This site on HigB, an mRNA-degrading toxin from Bacteroidota, poses a mixed chemical problem. Its strands expose hydrophobic side chains among histidines and basic residues, and the adjoining loops carry charges of both signs. A binder must cover the nonpolar surface while compensating any polar groups it strips of water.

Target sequence: MKVHLIRKETIEIFARQNAQSRIAFDAWLAVLKYADWELPGDMQLTFPGADLLGRGSCRAVFNVAGNKYRLICKYVFGEKQVHLFVCWIGTHADYDKLCHAGAQYQVSNY

Starting binder, a helical miniprotein of 79 residues: VSEEYRAEFRRLQREYETASPAERERIFAEFVRLMDRAYSAKGQEERFYEYAYRLYEIMQISGSLEELRRFVAEVERDI

Predicted complex (target, then binder):
Amino acid sequence: MKVHLIRKETIEIFARQNAQSRIAFDAWLAVLKYADWELPGDMQLTFPGADLLGRGSCRAVFNVAGNKYRLICKYVFGEKQVHLFVCWIGTHADYDKLCHAGAQYQVSNY
Amino acid sequence: VSEEYRAEFRRLQREYETASPAERERIFAEFVRLMDRAYSAKGQEERFYEYAYRLYEIMQISGSLEELRRFVAEVERDI
């Protein structure tokens, strides 16, 4: 199934506020455009460093610009498309702080 | 057909009002799938994408039951 990102504009706003990240997020979006996922594990075939958070969260964490940024998305597998919601974007240091608080499973900044 | 979708939207909204946090995650996914079916049946995918984002904001960011009730009422009128 193709992936529908909700919303690409959220990533574009982050990239405007963090200009260094723009090329890396554009590359991430380009790779996502050709993704074809039937199972959560297929996310790791497209993005080998992706982390499925578990605990029924339906969340995955993606690495962007190597290890510089983390992107948390919530997924819903529909009948014809995967709906991928952008929940949080930040640096790996910001992500480590989230994890210390246990907030990675629930955070929704967007 | 539309009345069946409306009844399902009302059921999900009522379940959400009494749901635990874990149950609310399942209910969010069911809402998204239900809207996808309803708007695909009408050939109105652009409306689905707009409403999916609004539902996400309501259920994942605000958590407001009042906002959810208004949203469900709006979708019921639109489908």

All structures and binding changes here are computed predictions, not laboratory measurements. Mutations are always in the binder, and target residues are identified as such.

## Trial 1

Aspartate 36 to glutamate (helix 2) accompanies tyrosine 49 to threonine (helix 3). Asp36 hydrogen-bonds to target His83, while Tyr49 contacts target His4 and Gln81. Predicted binding goes up relative to the starting design, and both mutations are kept.

Glu36 retains its bond and reaches the backbone of target Glu79, Lys80 and Gln81, while Thr49 hydrogen-bonds to target His4. The longer acid probably anchors the loop despite the nearby charge of target Glu79, although neither mutation is isolated.

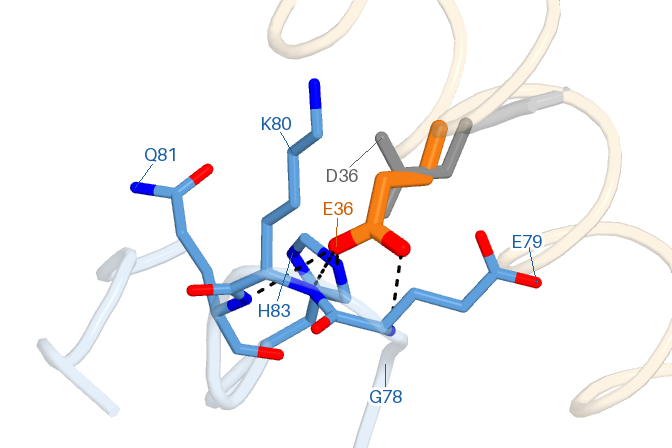
Aspartate 36 to glutamate, with the old side chain gray, the new one orange, and target Gly78, Glu79, Lys80, Gln81 and His83 blue. Dashes in these pictures mark polar contacts in a single prediction; some don't hold up in repeat predictions, and the text doesn't count them.

## Trial 2

Glutamate 36 to glutamine alters that loop contact, and tyrosine 56 to phenylalanine alters a helix 3 ring touching target Phe85, Cys87 and Ser108. Predicted affinity comes out behind the best design so far.

Gln36 only grazes the loop, and Phe56 loses the hydrogen bond to target Ser108. A neutral amide plausibly holds backbone NH groups less well than a carboxylate does.

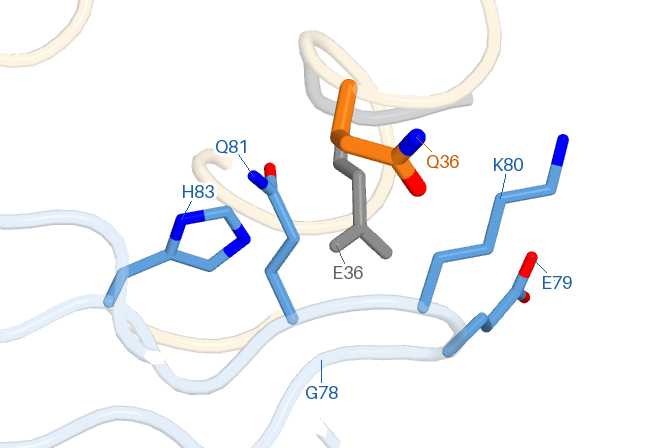
Glutamate 36 to glutamine, with target Gly78 through Gln81 and His83.

## Trial 3

Phenylalanine 9 to leucine lies in helix 1, off the interface, while tyrosine 53 to serine removes a helix 3 ring resting against target Ile6 and Arg7. Built from the best design so far, this variant is the stronger predicted binder, and both mutations carry forward.

Ser53 makes little contact, but target Arg7 now meets binder Tyr56 and forms a salt bridge with binder Glu57. Removing the ring may give the arginine room to reach them.

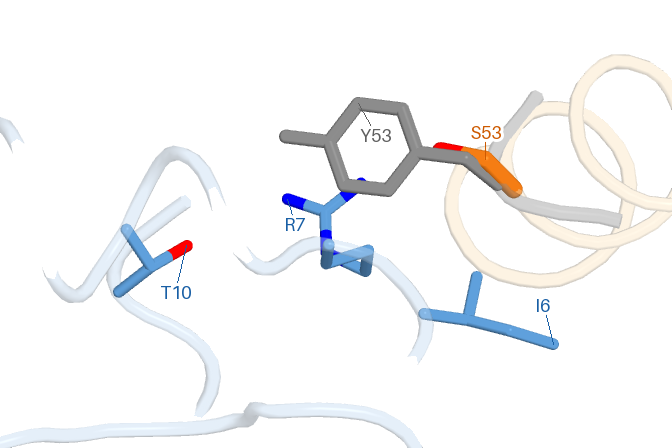
Tyrosine 53 to serine, with target Ile6, Arg7 and Thr10.

## Trial 4

In helix 3, glutamate 57 to valine replaces the partner of target Arg7, and glutamine 60 to aspartate replaces a residue touching target Lys74. Against the best design so far, the pair likely ties on predicted binding and is not kept.

Asp60 gains a salt bridge to target Lys74 as the one to target Arg7 disappears, so the effects may cancel.

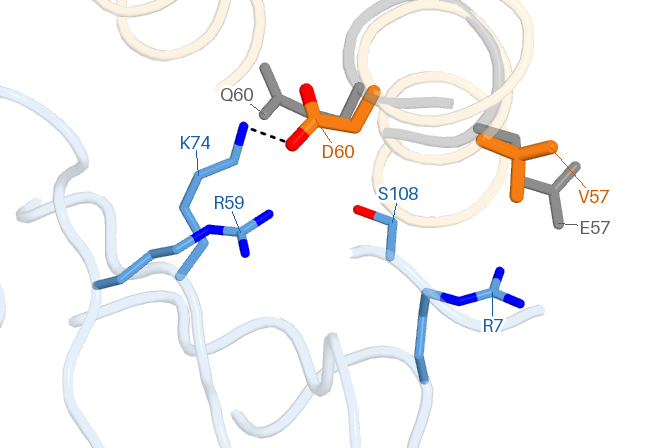
Glutamine 60 to aspartate and glutamate 57 to valine, with target Arg7, Arg59, Lys74 and Ser108.

## Trial 5

Leucine 34 to valine (helix 2) and glutamine 44 to aspartate (a loop) affect residues with no persistent target contact. Modelled binding holds steady, leaving the best design so far in place. Neither replacement engages the target, which probably explains the tolerance.

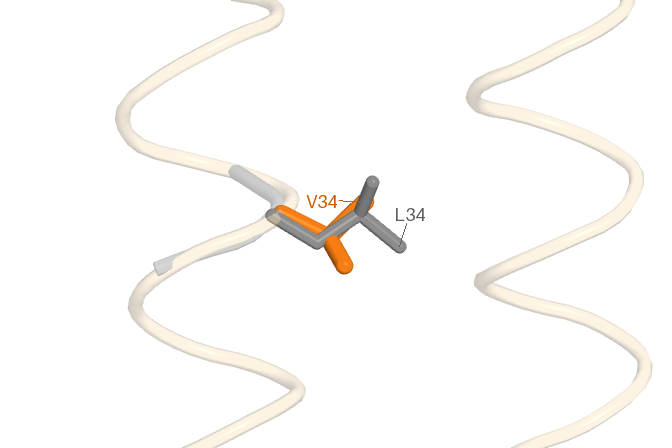
Leucine 34 to valine, with no target residue close enough to draw.

## Trial 6

Isoleucine 58 to valine (helix 3) and valine 75 to isoleucine (helix 4) also lie off the interface. Predicted binding is flat against the best design so far, and neither is kept.

Both conservative replacements stay clear of the target. Binder Ser53 gains a hydrogen bond to target Arg7, without evident benefit.

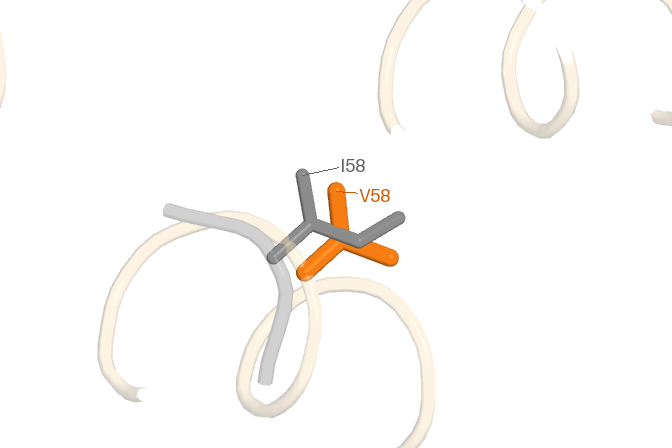
Isoleucine 58 to valine, with no target residue within drawing range.

## Trial 7

Glutamate 36 to lysine reverses the charge facing the target loop, and alanine 52 to glycine removes a helix 3 methyl group touching target Phe85. Computed affinity falls far behind the best design so far.

The binder can no longer be placed reliably. Lysine cannot accept backbone hydrogen bonds, and glycine tends to destabilize helices, so either or both could be responsible.

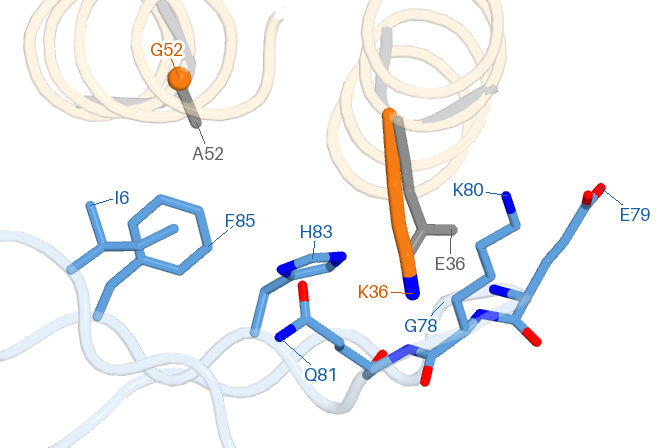
Glutamate 36 to lysine and alanine 52 to glycine, overlaid on the earlier pose with target Ile6, Gly78 through Gln81, His83 and Phe85.

## Trial 8

Arginine 37 to glutamate changes the helix 2 salt-bridge partner of target Glu79, and phenylalanine 48 to tyrosine changes a helix 3 ring against target His4 and His83. The variant is predicted to bind more weakly than the best design so far.

Tyr48 touches target Ile6 and hydrogen-bonds to target His83, but Glu37 disengages and binder Glu36 loses part of its hold on the loop. Charge repulsion may contribute.

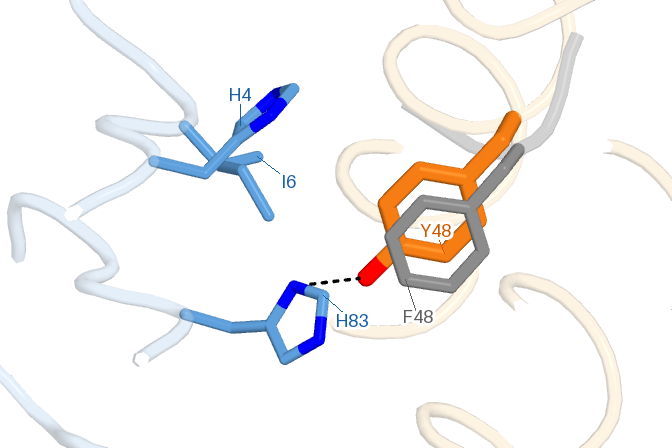
Phenylalanine 48 to tyrosine, with target His4, Ile6 and His83.

## Trial 9

Glutamate 25 to lysine replaces the helix 2 acid paired with target Lys74, and glutamate 36 to aspartate shortens the loop-binding side chain. Against the best design so far, the pair likely loses on modelled binding.

Lys25 merely brushes target Gly56, Asp36 reaches only target His83, and binder Ser40 loses its hydrogen bond to target Lys80. The missing salt bridge and the shorter reach may both matter.

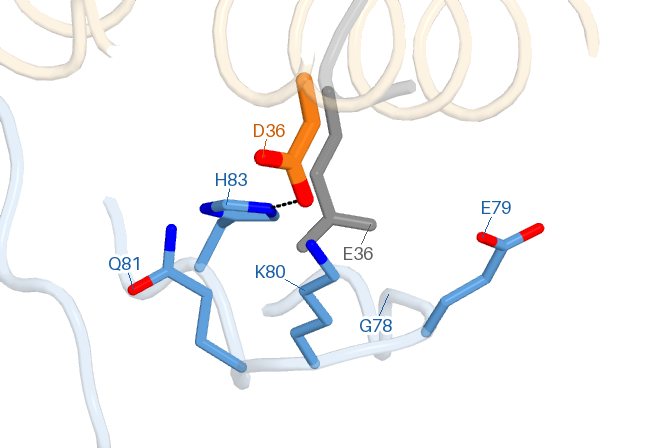
Glutamate 36 to aspartate, with target Gly78 through Gln81 and His83.

## Trial 10

Tyrosine 56 to phenylalanine now accompanies arginine 70 to glutamate, off the interface in helix 4. Tyr56 touches target Arg7, Phe85 and Cys87 and hydrogen-bonds to target Ser108. Predicted binding holds level with the best design so far, which stays unchanged.

Phe56 loses the hydrogen bond but keeps the packing and adds target Lys74. The hydroxyl seems dispensable, making Gln36 the likelier cause of the loss in trial 2.

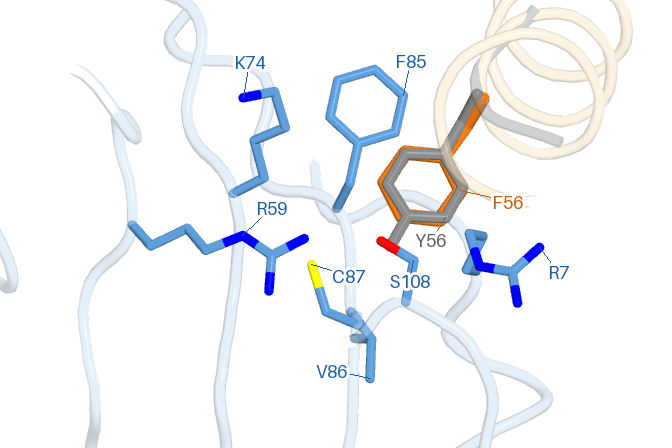
Tyrosine 56 to phenylalanine, with target residues including Arg7, Lys74, Phe85, Cys87 and Ser108.

## Trial 11

Glutamate 25 to lysine again replaces the partner of target Lys74, while valine 32 to alanine trims a helix 2 residue against target Val76 and His83. Predicted binding is sharply down from the best design so far.

No dependable binding geometry emerges. Lost hydrophobic bulk near the center of the interface may compound the charge reversal.

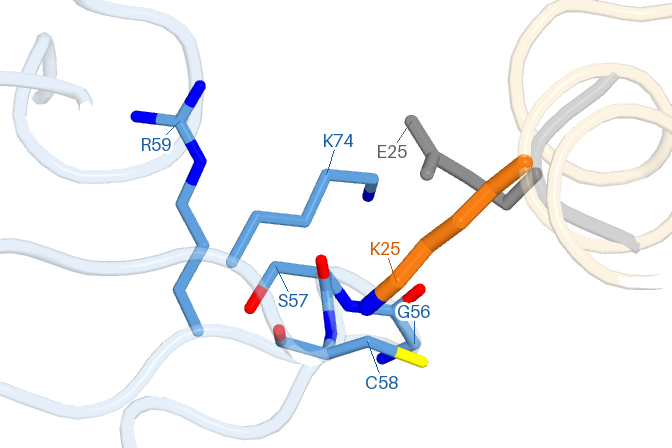
Glutamate 25 to lysine, overlaid on the earlier pose with target Gly56 through Arg59 and Lys74.

## Trial 12

Alanine 29 to asparagine changes a helix 2 contact with target Val76, and glutamate 57 to tryptophan replaces the partner of target Arg7. Modelled affinity comes out behind the best design so far.

Asn29 still touches target Val76, while Trp57 trades the salt bridge for contact with target Tyr110. That trade, or a polar amide against a hydrophobic residue, may be the cost.

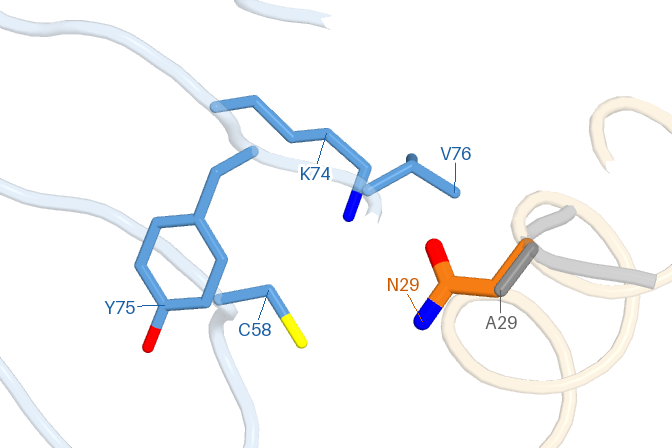
Alanine 29 to asparagine, with target Cys58, Lys74, Tyr75 and Val76.

## Trial 13

Alanine 29 to leucine accompanies arginine 33 to asparagine in helix 2. Both original residues touch target Val76, and Arg33 hydrogen-bonds to the backbone of target Phe77. The variant is a far weaker predicted binder than the best design so far.

Leu29 keeps its contact, but Asn33 hardly reaches the target, and binder Glu36 loses its bond to target Lys80. Asparagine is probably too short, and leucine may crowd the interface.

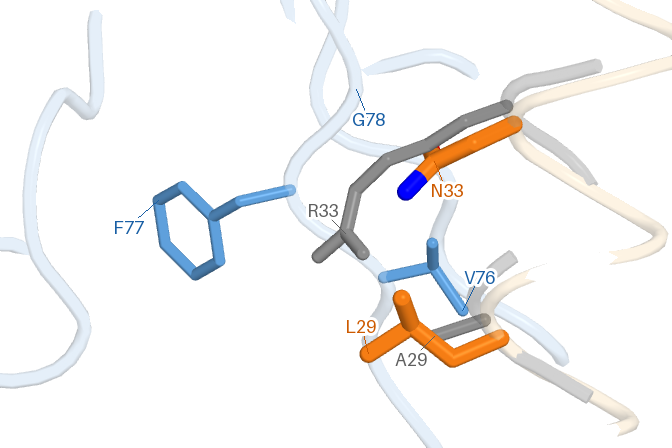
Arginine 33 to asparagine and alanine 29 to leucine, with target Val76, Phe77 and Gly78.

## Trial 14

Glutamate 30 to aspartate and alanine 41 to glutamate alter helix 2 residues with no lasting target contact. Against the best design so far, the pair likely wins on predicted binding, and both are kept.

Neither new residue engages the target, and binder Arg37 loses its packing against target Glu79 while keeping the salt bridge. The contacts do not explain the gain.

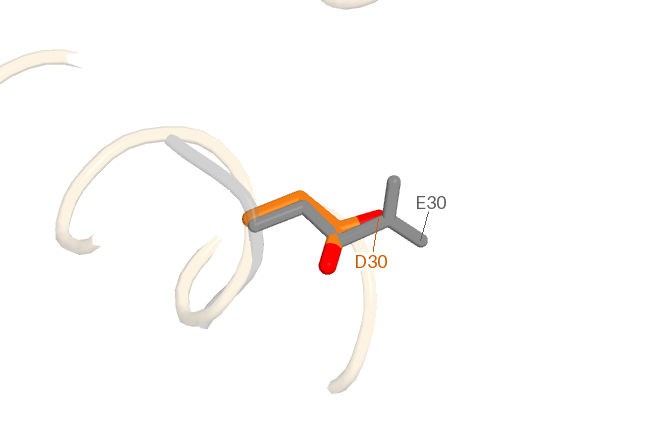
Glutamate 30 to aspartate, with no target residue near enough to show.

## Trial 15

Glutamate 36 to glutamine neutralizes the loop-binding acid, and phenylalanine 48 to leucine removes the ring against target His4 and His83. Modelled binding drops below the best design so far.

Gln36 touches only target His83, and Leu48 only target His4. The lost backbone bonds again suggest a need for the carboxylate, although reduced packing may contribute.

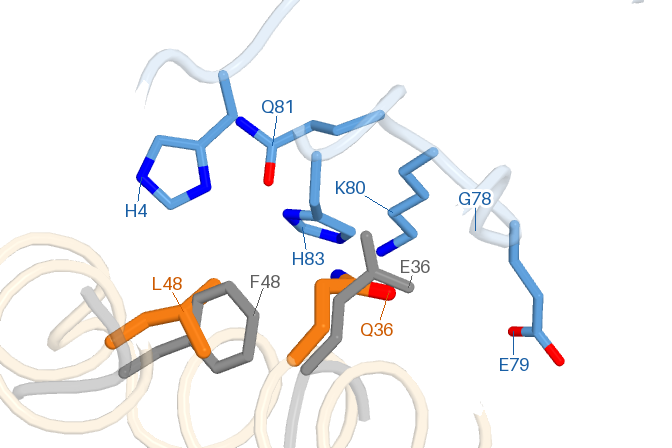
Glutamate 36 to glutamine and phenylalanine 48 to leucine, with target His4, Gly78 through Gln81 and His83.

## Trial 16

Arginine 37 to tyrosine replaces the partner of target Glu79, and phenylalanine 48 to tyrosine extends the ring touching target His4 and His83. Predicted binding is down from the best design so far.

Tyr37 makes no stable contact, and Tyr48 behaves as in trial 8. Both trials lose the salt bridge and add the hydroxyl, so these possible causes remain entangled.

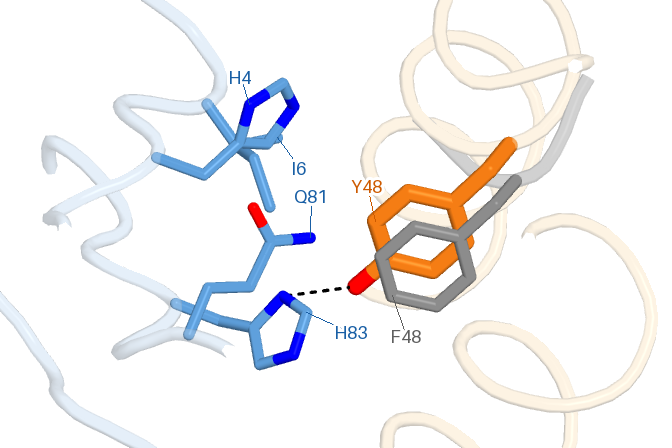
Phenylalanine 48 to tyrosine, with target His4, Ile6, Gln81 and His83.

## Trial 17

Phenylalanine 28 to tryptophan enlarges a helix 2 ring over target Lys74, Val76 and Phe85, and alanine 52 to aspartate adds charge where the alanine meets target Phe85. Computed affinity comes out far behind the best design so far.

Trp28 keeps the same partners, while Asp52 touches target Ile6 and Phe85 and hydrogen-bonds to target His83. Burying a carboxylate among nonpolar residues is probably costly, and the larger ring may also fit poorly.

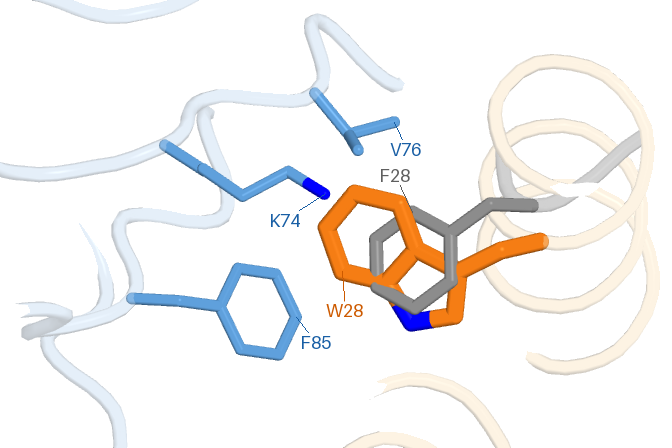
Phenylalanine 28 to tryptophan, with target Lys74, Val76 and Phe85.

## The resulting design

The best design overall comes from trial 14 and is predicted to bind far better than the start. Its mutations give it Leu9, Asp30, Glu36, Glu41, Thr49 and Ser53.

Final sequence: VSEEYRAELRRLQREYETASPAERERIFADFVRLMERAYSEKGQEERFTEYASRLYEIMQISGSLEELRRFVAEVERDI

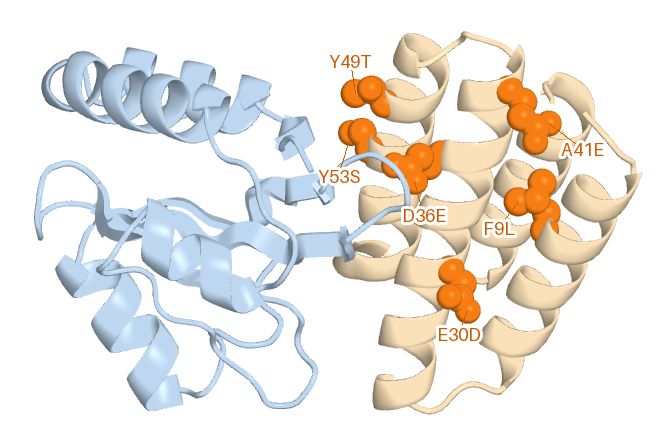
The final complex, with the target pale blue, the binder pale orange and the side chains that differ from the start as orange spheres.

The predictions favor a hydrophobic center on helices 2 and 3, where binder Phe28, Ala29, Val32, Phe48 and Ala52 cover target Val76, His83 and Phe85. Binder position 56 accepts either tyrosine or phenylalanine. The smaller Thr49 and Ser53 appear to suit the edge near target His4 and Arg7.

Around that center, they favor polar side chains with suitable charge and reach. Binder Glu36 and Arg33 hydrogen-bond to the target backbone, while binder Glu25, Arg37 and Glu57 pair with target Lys74, Glu79 and Arg7, respectively. An acid at binder position 60 may substitute for the last pairing.

Because mutations come in pairs, individual penalties are inferred. With that caveat, the predictions argue against shortening, neutralizing or reversing the charge of binder Glu36, placing lysine at position 25, or replacing Arg33, Arg37 or Phe48. In the binder's hydrophobic center, they disfavor enlarging Phe28 or Ala29, shrinking Val32, and putting glycine or aspartate at position 52.